# A nanobody on a DUF4440 domain: reading the interface one change at a time

## The target and its site

Our target is a DUF4440 domain-containing protein from Gammaproteobacteria, and the binder is a nanobody. Nothing here has been measured: the structures are computed, and each effect I report rests on how a structure prediction model rates the interface.

The target: MDILIEQEVALHQPDVRHNKQEVARLVHPSFREVGKSGRSFDFDTIMEMMAEEKTSLGHIHSQDFEIIPLEPSTHLLLYRTAWIDKLGTKAHFTKRSSIWSFNGENWQLKYHQGTPCEEFELVT

The starting binder: QVQLQESGGGLVQPGGSLRLSCAASGRILSRDVMSWFRQAPGKEREFVAVAFGGGGGAFYADSVQGRFTVSRDDAKNTVYLQMNSLKPEDTAVYYCAIIVYLSARSRRRYWGQGTQVTVSA

The predicted pose of the binder on its target:
Amino acid sequence: MDILIEQEVALHQPDVRHNKQEVARLVHPSFREVGKSGRSFDFDTIMEMMAEEKTSLGHIHSQDFEIIPLEPSTHLLLYRTAWIDKLGTKAHFTKRSSIWSFNGENWQLKYHQGTPCEEFELVT
Amino acid sequence: QVQLQESGGGLVQPGGSLRLSCAASGRILSRDVMSWFRQAPGKEREFVAVAFGGGGGAFYADSVQGRFTVSRDDAKNTVYLQMNSLKPEDTAVYYCAIIVYLSARSRRRYWGQGTQVTVSA
Repeated sequence: MDILIEQEVALHQPDVRHNKQEVARLVHPSFREVGKSGRSFDFDTIMEMMAEEKTSLGHIHSQDFEIIPLEPSTHLLLYRTAWIDKLGTKAHFTKRSSIWSFNGENWQLKYHQGTPCEEFELVT
Repeated sequence: QVQLQESGGGLVQPGGSLRLSCAASGRILSRDVMSWFRQAPGKEREFVAVAFGGGGGAFYADSVQGRFTVSRDDAKNTVYLQMNSLKPEDTAVYYCAIIVYLSARSRRRYWGQGTQVTVSA
């Protein structure tokens, strides 16, 4: 199931996030997300937000992936992230959960939530 | 690059059973999925079942749940479809399909030529 980890990481990449066709391939139309402020986002909202994102001078680092099968066609993905700016400064330490579902042709992201957490040591 | 060879189709009476096989040539990894689709006359091709590699189990269309069993032999690169309690509405050309995941951004889908299953009194 390493394909789910690769697809999750691909959705962090600016070139994927700006490509509406790729996002629509990887994200289920019924997608829901809850942000750290408690605001909820749906598929249409994240499509608009990703298309309008400014080019970032940093990147997301991710580690400690765990895949928990819920059903053969549905998996919970758990992991941790930090933002690394262009100077190497680490911020926004977050524990994340995602639900991936197979639709007969593709694995698609159906749910995402991040919760701020204490700083952890990055594995490089 | 991947070639698929289906077998096992035929004519069967309602309530009968058939077992389909699909052997793949080429490199198939546990992350790749092997599946069955079908197309009845005058209808669109529809999903039937998928076998996940590495002991990942199976997923079925509602119309065949409980009657069909898909299984996968990774050593032989072969997927099977055991069809029990067959009904006239199961009459279709059955296609083997493989999705090869090259990366998160690239996948290739391969289709077999299909095998006819006819369920008739």

Residue numbers simply count along each chain, rather than following an antibody numbering scheme.

The target's site mixes two characters. Phe102 and Trp107, on strands, offer aromatic surface, with Pro72 and Ser73 in a loop beside them. Around that lie charges: Asp2, Glu6, Asp15 and Glu105 are acidic, while Arg25 is basic. The starting binder sets Phe52 and its neighbors in CDR2 against the greasy part, and several arginines near the charged part.

Each variant is compared with the best design so far, the baseline. A change is carried forward only if it is predicted to improve on that. Try guessing each outcome before I give it.

## Phe52 and the aromatic patch

We begin in CDR2 with F52Y. In the baseline, the binder's Phe52 packs against target residues Pro72, Ser73, Phe102 and Trp107. F52Y is predicted to make binding much weaker, so the baseline stays. The model finds no placement for Tyr52 that it trusts. A likely reason is that the added hydroxyl brings polarity into a mostly greasy contact.

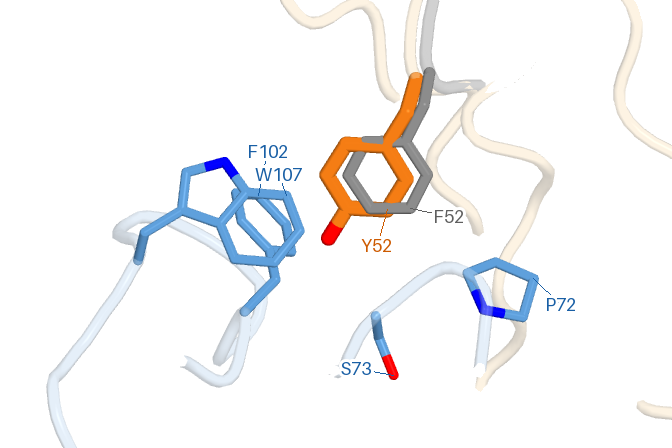
Close-up of F52Y, the variant laid onto the earlier design's pose, with the old side chain gray, the new one orange and target residues Pro72, Ser73, Phe102 and Trp107 blue. Here and below, any dashes link polar atoms that lie close in one sampled model; the text goes by what most predictions agree on, which may be fewer bonds.

Next comes F52H, replacing the same phenylalanine and its same four contacts. Assuming the binder acquires F52H, the complex with the target is predicted to be far less stable. The baseline stays, and again no reliable placement emerges. Histidine keeps an aromatic ring, but a smaller and more polar one, which probably suits this surface poorly.

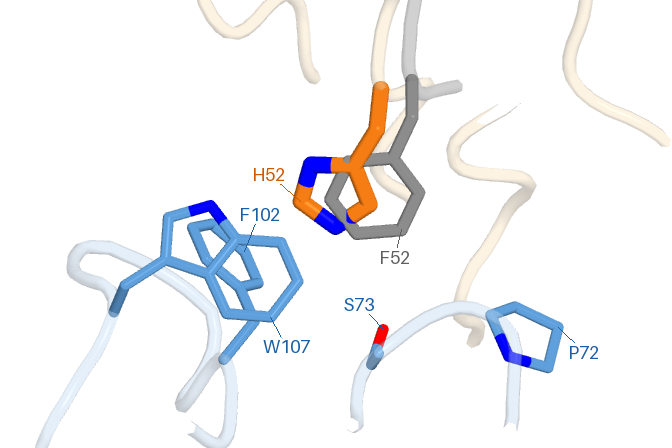
Close-up of F52H, with target residues Pro72, Ser73, Phe102 and Trp107.

## Out to the loop edges

Over in CDR3, the variant is I99T. The binder's Ile99 rests against the target's Glu105. Swap in I99T and the binder is predicted to end up binding about like the baseline, which we keep. Thr99 has only slight contact with Glu105, while the binder's Arg109 now packs there too. Perhaps little is lost because a greasy side chain gains little from a charged neighbor.

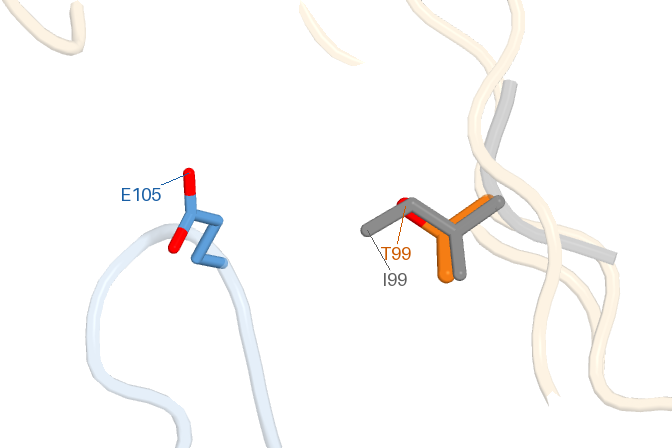
Close-up of I99T, with target residue Glu105.

Back in CDR2, we take A58V. The binder's Ala58 only grazes the target's Pro72. A58V is worth a look, because it is predicted to impair binding, and the baseline stays. Val58 still only grazes Pro72, and the binder's Arg105 picks up packing on the target's Gln13. These contacts don't explain the loss.

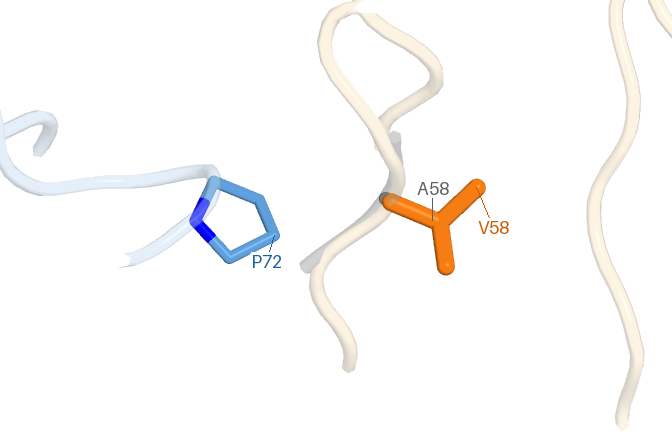
Close-up of A58V, with target residue Pro72.

## Arg31 in CDR1

Now R31A. In the baseline, the binder's Arg31 forms salt bridges with the target's Asp2 and Glu6 and packs on Ile3. Next to the baseline, the R31A variant is predicted to bind the target better, and it becomes the new baseline. Ala31 itself has no lasting contact with the target. Elsewhere, the binder's Phe37 comes to rest on Glu105, and the binder's Arg107 no longer sits close to the target's Arg25. Relief from that like-charge pairing may help, though the contacts don't show why it would outweigh two salt bridges.

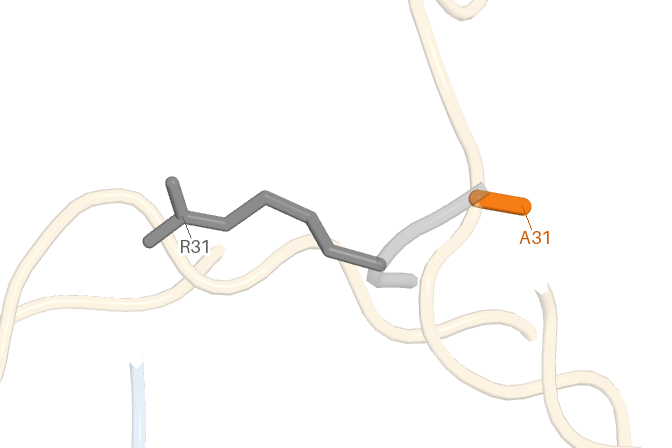
Close-up of R31A, the old binder laid onto the new pose, with no target residue close enough to be drawn.

## CDR2 beside Pro72 and Ser73

With Ala31 in place, we turn to F59L. The binder's Phe59 packs on the target's Ser73. Once F59L is introduced, the interaction between this binder and the target is predicted to weaken sharply, so the baseline stays. Leu59 touches both Pro72 and Ser73, yet the binder loses Phe37's packing on Glu105, Phe47's on Gly104 and Val50's on Phe102. Arg107 gains packing on Glu105. Leucine's lack of an aromatic ring may be what this spot cannot absorb.

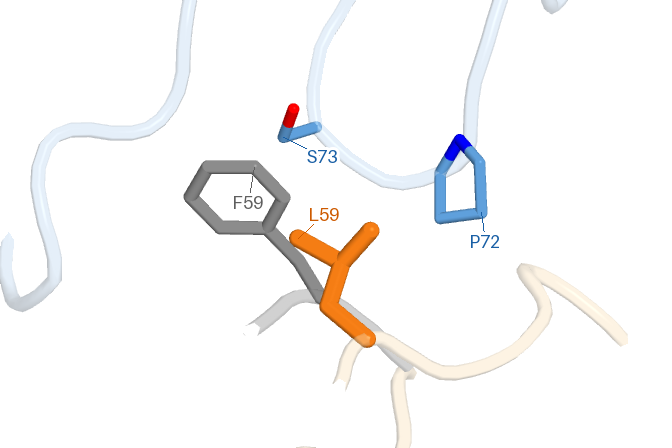
Close-up of F59L, with target residues Pro72 and Ser73.

Two positions back is G57I. The binder's Gly57 makes only faint contact with the target's Pro72. G57I is predicted to make binding much weaker, and the baseline stays. The model cannot place Ile57 with any assurance. The likely problem is size: a bulky side chain appears where glycine has none.

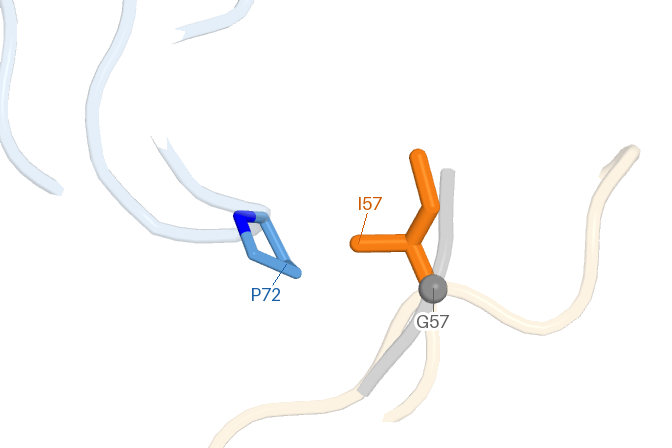
Close-up of G57I, the variant laid onto the earlier design's pose, with target residue Pro72.

## Tyr101 and the CDR2 glycines

In CDR3, consider Y101E. The binder's Tyr101 packs on the target's Ile3 and Trp107. Assuming the binder acquires Y101E, the complex is predicted to be far less stable, and we keep the baseline. Glu101 gets no dependable placement. An acidic side chain is probably a poor partner for two greasy residues.

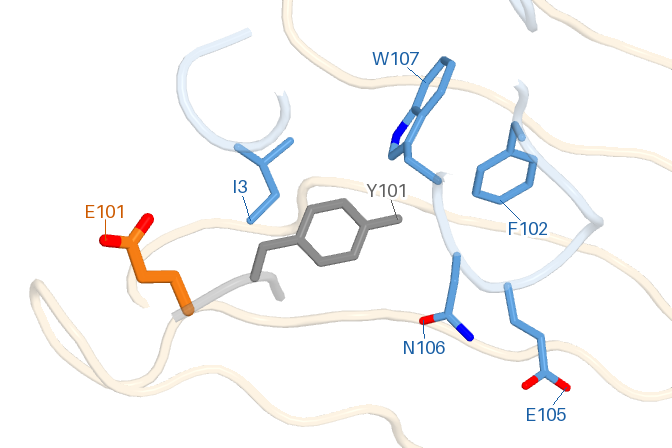
Close-up of Y101E, the variant laid onto the earlier design's pose, with target residues Ile3, Phe102, Glu105, Asn106 and Trp107.

Then G56D, in CDR2, where the binder's Gly56 barely reaches the target's Pro72. Swap in G56D and the binder is predicted to end up a weaker binder, so the baseline stays. Asp56 reaches Pro72 no better than glycine did, and the contacts offer no explanation.

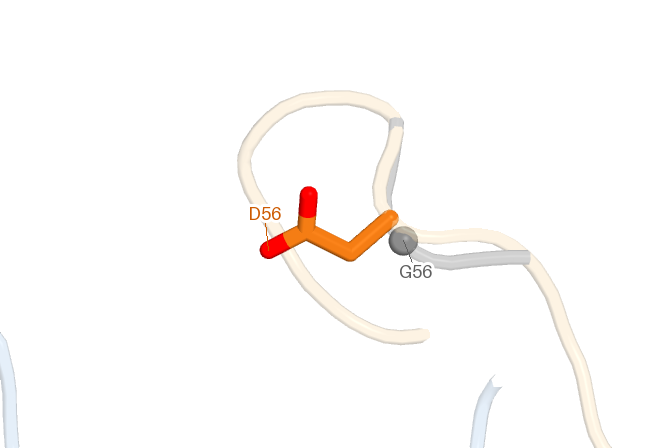
Close-up of G56D, with no target residue close enough to be drawn.

Next door is G57Y, at the glycine that only brushes Pro72. G57Y is worth a look, because it is predicted to impair binding to the target severely. The baseline stays. Tyr57, like Ile57, cannot be placed reliably, and bulk is again the plausible culprit, this time with an aromatic side chain.

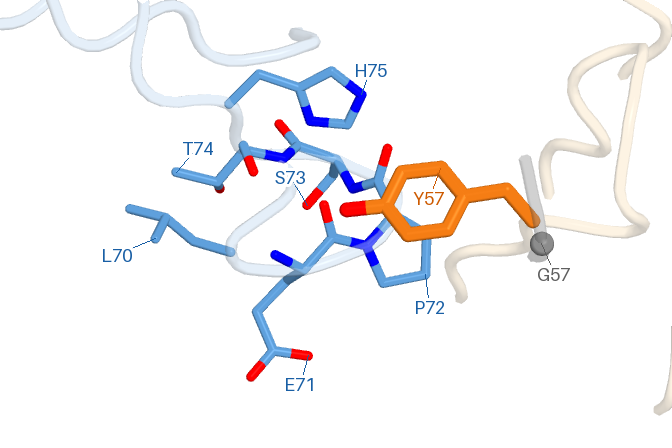
Close-up of G57Y, the variant laid onto the earlier design's pose, with target residues Leu70, Glu71, Pro72, Ser73, Thr74 and His75.

Returning to CDR3, the variant is Y101P, which replaces the tyrosine packed on the target's Ile3 and Trp107. Next to the baseline, the Y101P variant is predicted to bind the target far worse, and the baseline stays. No trustworthy placement appears for Pro101. Proline is fairly greasy, but it is smaller than tyrosine and has no aromatic ring, which may leave these neighbors poorly covered.

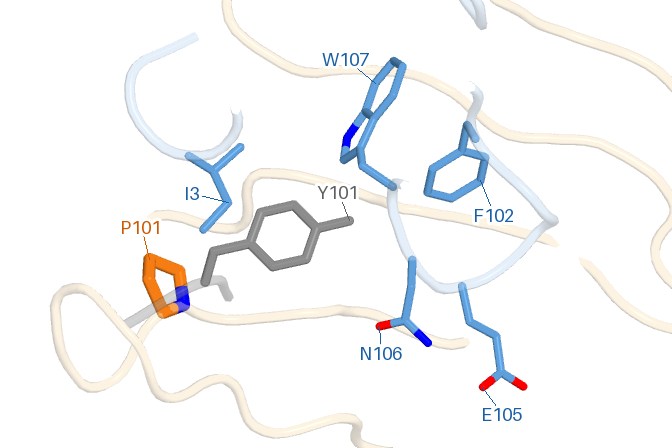
Close-up of Y101P, the variant laid onto the earlier design's pose, with target residues Ile3, Phe102, Glu105, Asn106 and Trp107.

And G56P, at the glycine that hardly meets Pro72. Once G56P is introduced, the interaction is predicted to weaken sharply; the baseline stays. Pro56 has no lasting contact with the target, but so faint a contact was little to lose, and the cause remains open.

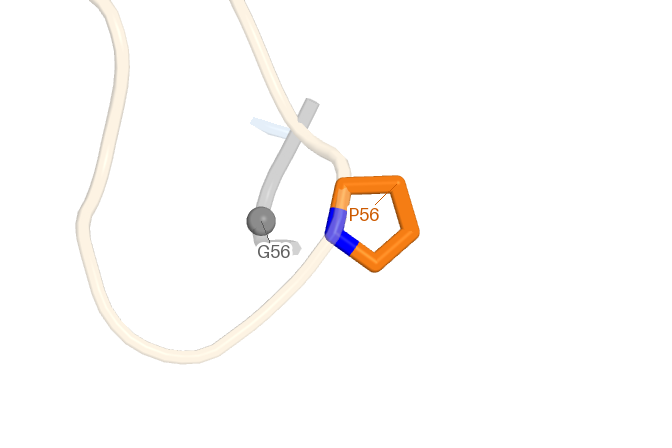
Close-up of G56P, with no target residue close enough to be drawn.

## Phe52 again, then Ala104

Here is F52L, at the phenylalanine packed on the target's Pro72, Ser73, Phe102 and Trp107. F52L is predicted to make binding much weaker, and the baseline stays. Leu52 finds no secure placement. Leucine is greasy but smaller than phenylalanine and not aromatic, so greasiness alone seems insufficient.

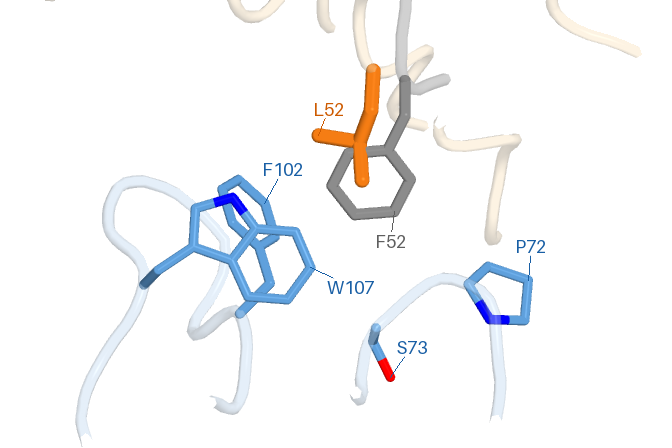
Close-up of F52L, with target residues Pro72, Ser73, Phe102 and Trp107.

In CDR3 we try A104M. The binder's Ala104 packs on the target's Glu6 and Gln7, and its backbone hydrogen-bonds to Arg25. Assuming the binder acquires A104M, the complex is predicted to be less stable, so the baseline stays. Met104 actually touches more: it adds packing on Ala10 and Leu26 and a backbone hydrogen bond to Glu6. But the binder's Arg107 is again close to the target's Arg25, and that like-charge pairing may offset the gains.

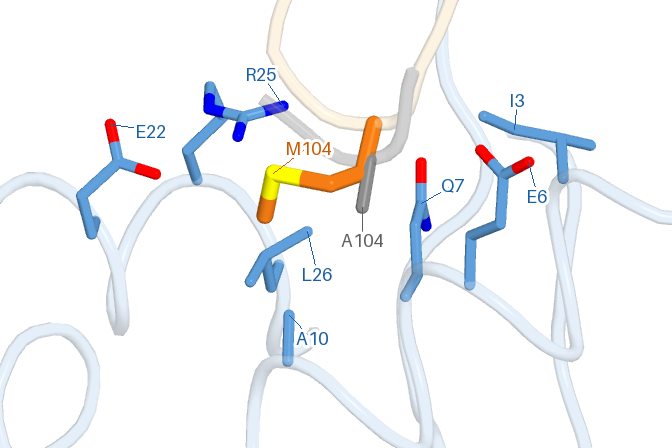
Close-up of A104M, with target residues Ile3, Glu6, Gln7, Ala10, Glu22, Arg25 and Leu26.

## Glu105 and Phe102

Now R109N, in CDR3. The binder's Arg109 forms a salt bridge with the target's Glu105. Swap in R109N and the binder is predicted to end up a stronger binder; this is the new baseline. Asn109 has no lasting contact, but the binder's framework Arg45 now forms a salt bridge with Glu105. That may compensate for the lost charge pairing, though it doesn't explain a net gain.

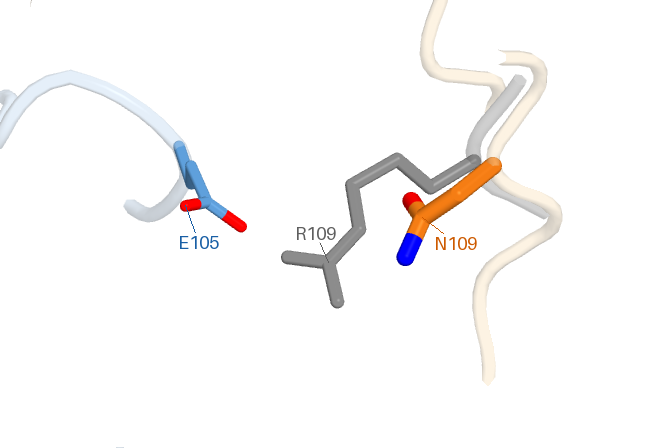
Close-up of R109N, with target residue Glu105.

In CDR1, the variant is V33L. The binder's Val33 packs on the target's Phe102. V33L is worth a look, because it is predicted to improve binding, and it is carried forward. Leu33 keeps that packing, and the binder's Phe59 joins it on Phe102. In exchange, Glu105 loses its salt bridge with Arg45, its packing with Ile99 and a backbone hydrogen bond from Tyr101's side chain. A larger greasy side chain facing Phe102 plausibly makes up for this.

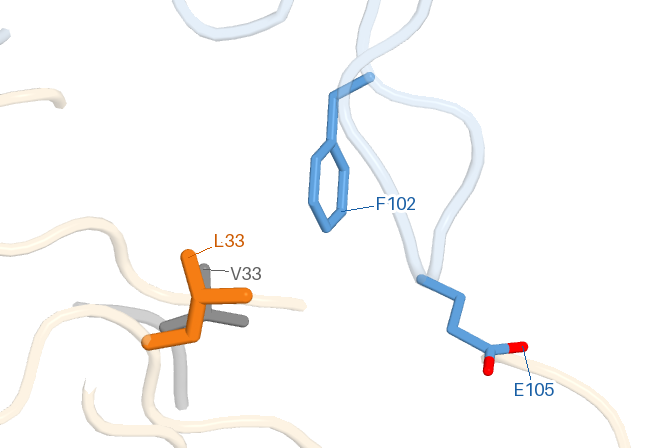
Close-up of V33L, with target residues Phe102 and Glu105.

F52L now returns on this new baseline, where Phe52 still packs on the target's Pro72, Ser73, Phe102 and Trp107. Next to the baseline, the F52L variant is again predicted to bind the target far worse, and the baseline stays. Leu52 still has no reliable placement. Leu33 evidently doesn't make up for the missing aromatic ring.

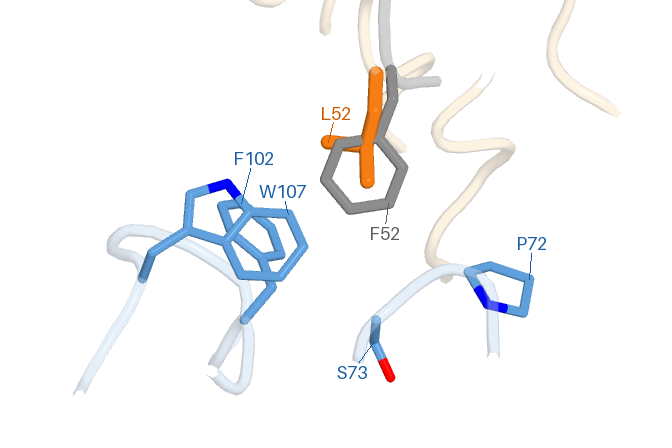
Close-up of F52L on the later baseline, with target residues Pro72, Ser73, Phe102 and Trp107.

Finally, A104Y, at the alanine that packs on the target's Glu6 and Gln7 and hydrogen-bonds to Arg25 through its backbone. Once A104Y is introduced, the interaction is predicted to persist about unaltered, so the baseline stays. Tyr104 adds packing on Ala10 and Val16 and a backbone hydrogen bond to Glu6, but the binder's Arg105 loses its salt bridge with Asp15. Gain and loss may roughly cancel.

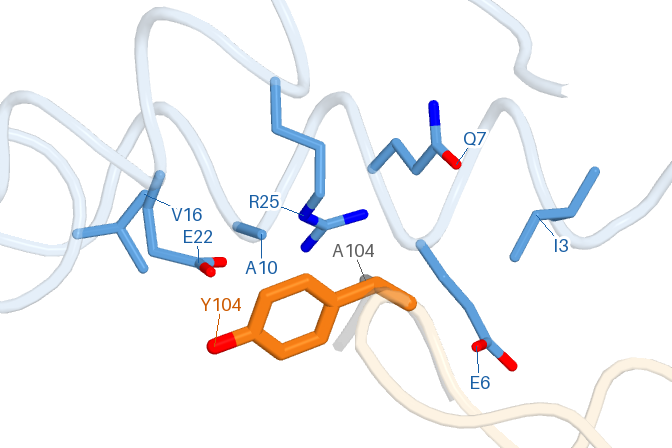
Close-up of A104Y, with target residues Ile3, Glu6, Gln7, Ala10, Val16, Glu22 and Arg25.

## The whole interface

The best design carries R31A + R109N + V33L, and is predicted to bind far better than the start.

The final binder: QVQLQESGGGLVQPGGSLRLSCAASGRILSADLMSWFRQAPGKEREFVAVAFGGGGGAFYADSVQGRFTVSRDDAKNTVYLQMNSLKPEDTAVYYCAIIVYLSARSRRNYWGQGTQVTVSA

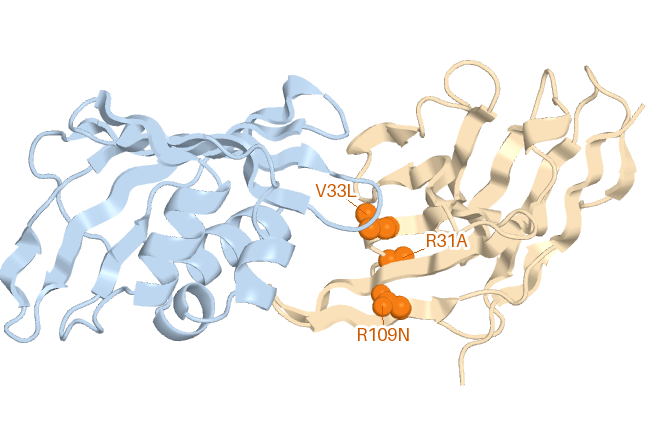
The whole final complex, with the target pale blue, the binder pale orange and the side chains that differ from the start shown as orange spheres.

## What this target wants from a binder

The predictions favor an aromatic and greasy core. Position 52 wants phenylalanine: tyrosine, histidine and leucine all fare far worse there. Position 59 favors phenylalanine over leucine, and position 33 favors leucine over valine, facing the target's Phe102. At position 101, keep tyrosine; glutamate and proline both do badly.

Near the target's Pro72, the predictions favor staying small: glycine at 56 and 57, alanine at 58. Every replacement tried at these positions is predicted to weaken binding, even where the contacts don't say why.

Position 104 does well with alanine. Methionine is worse and tyrosine no better, so extra contacts alone are no guarantee. Position 99 tolerates threonine.

Charge needs care. Arginines at 31 and 109 form salt bridges at the start, yet replacing each is predicted to help. Arg105 still pairs with the target's Asp15 in the final design, but it was never varied, so its value is untested. The advice the predictions favor is to protect the aromatic core first, avoid bulk beside Pro72, and not assume that every salt bridge earns its place.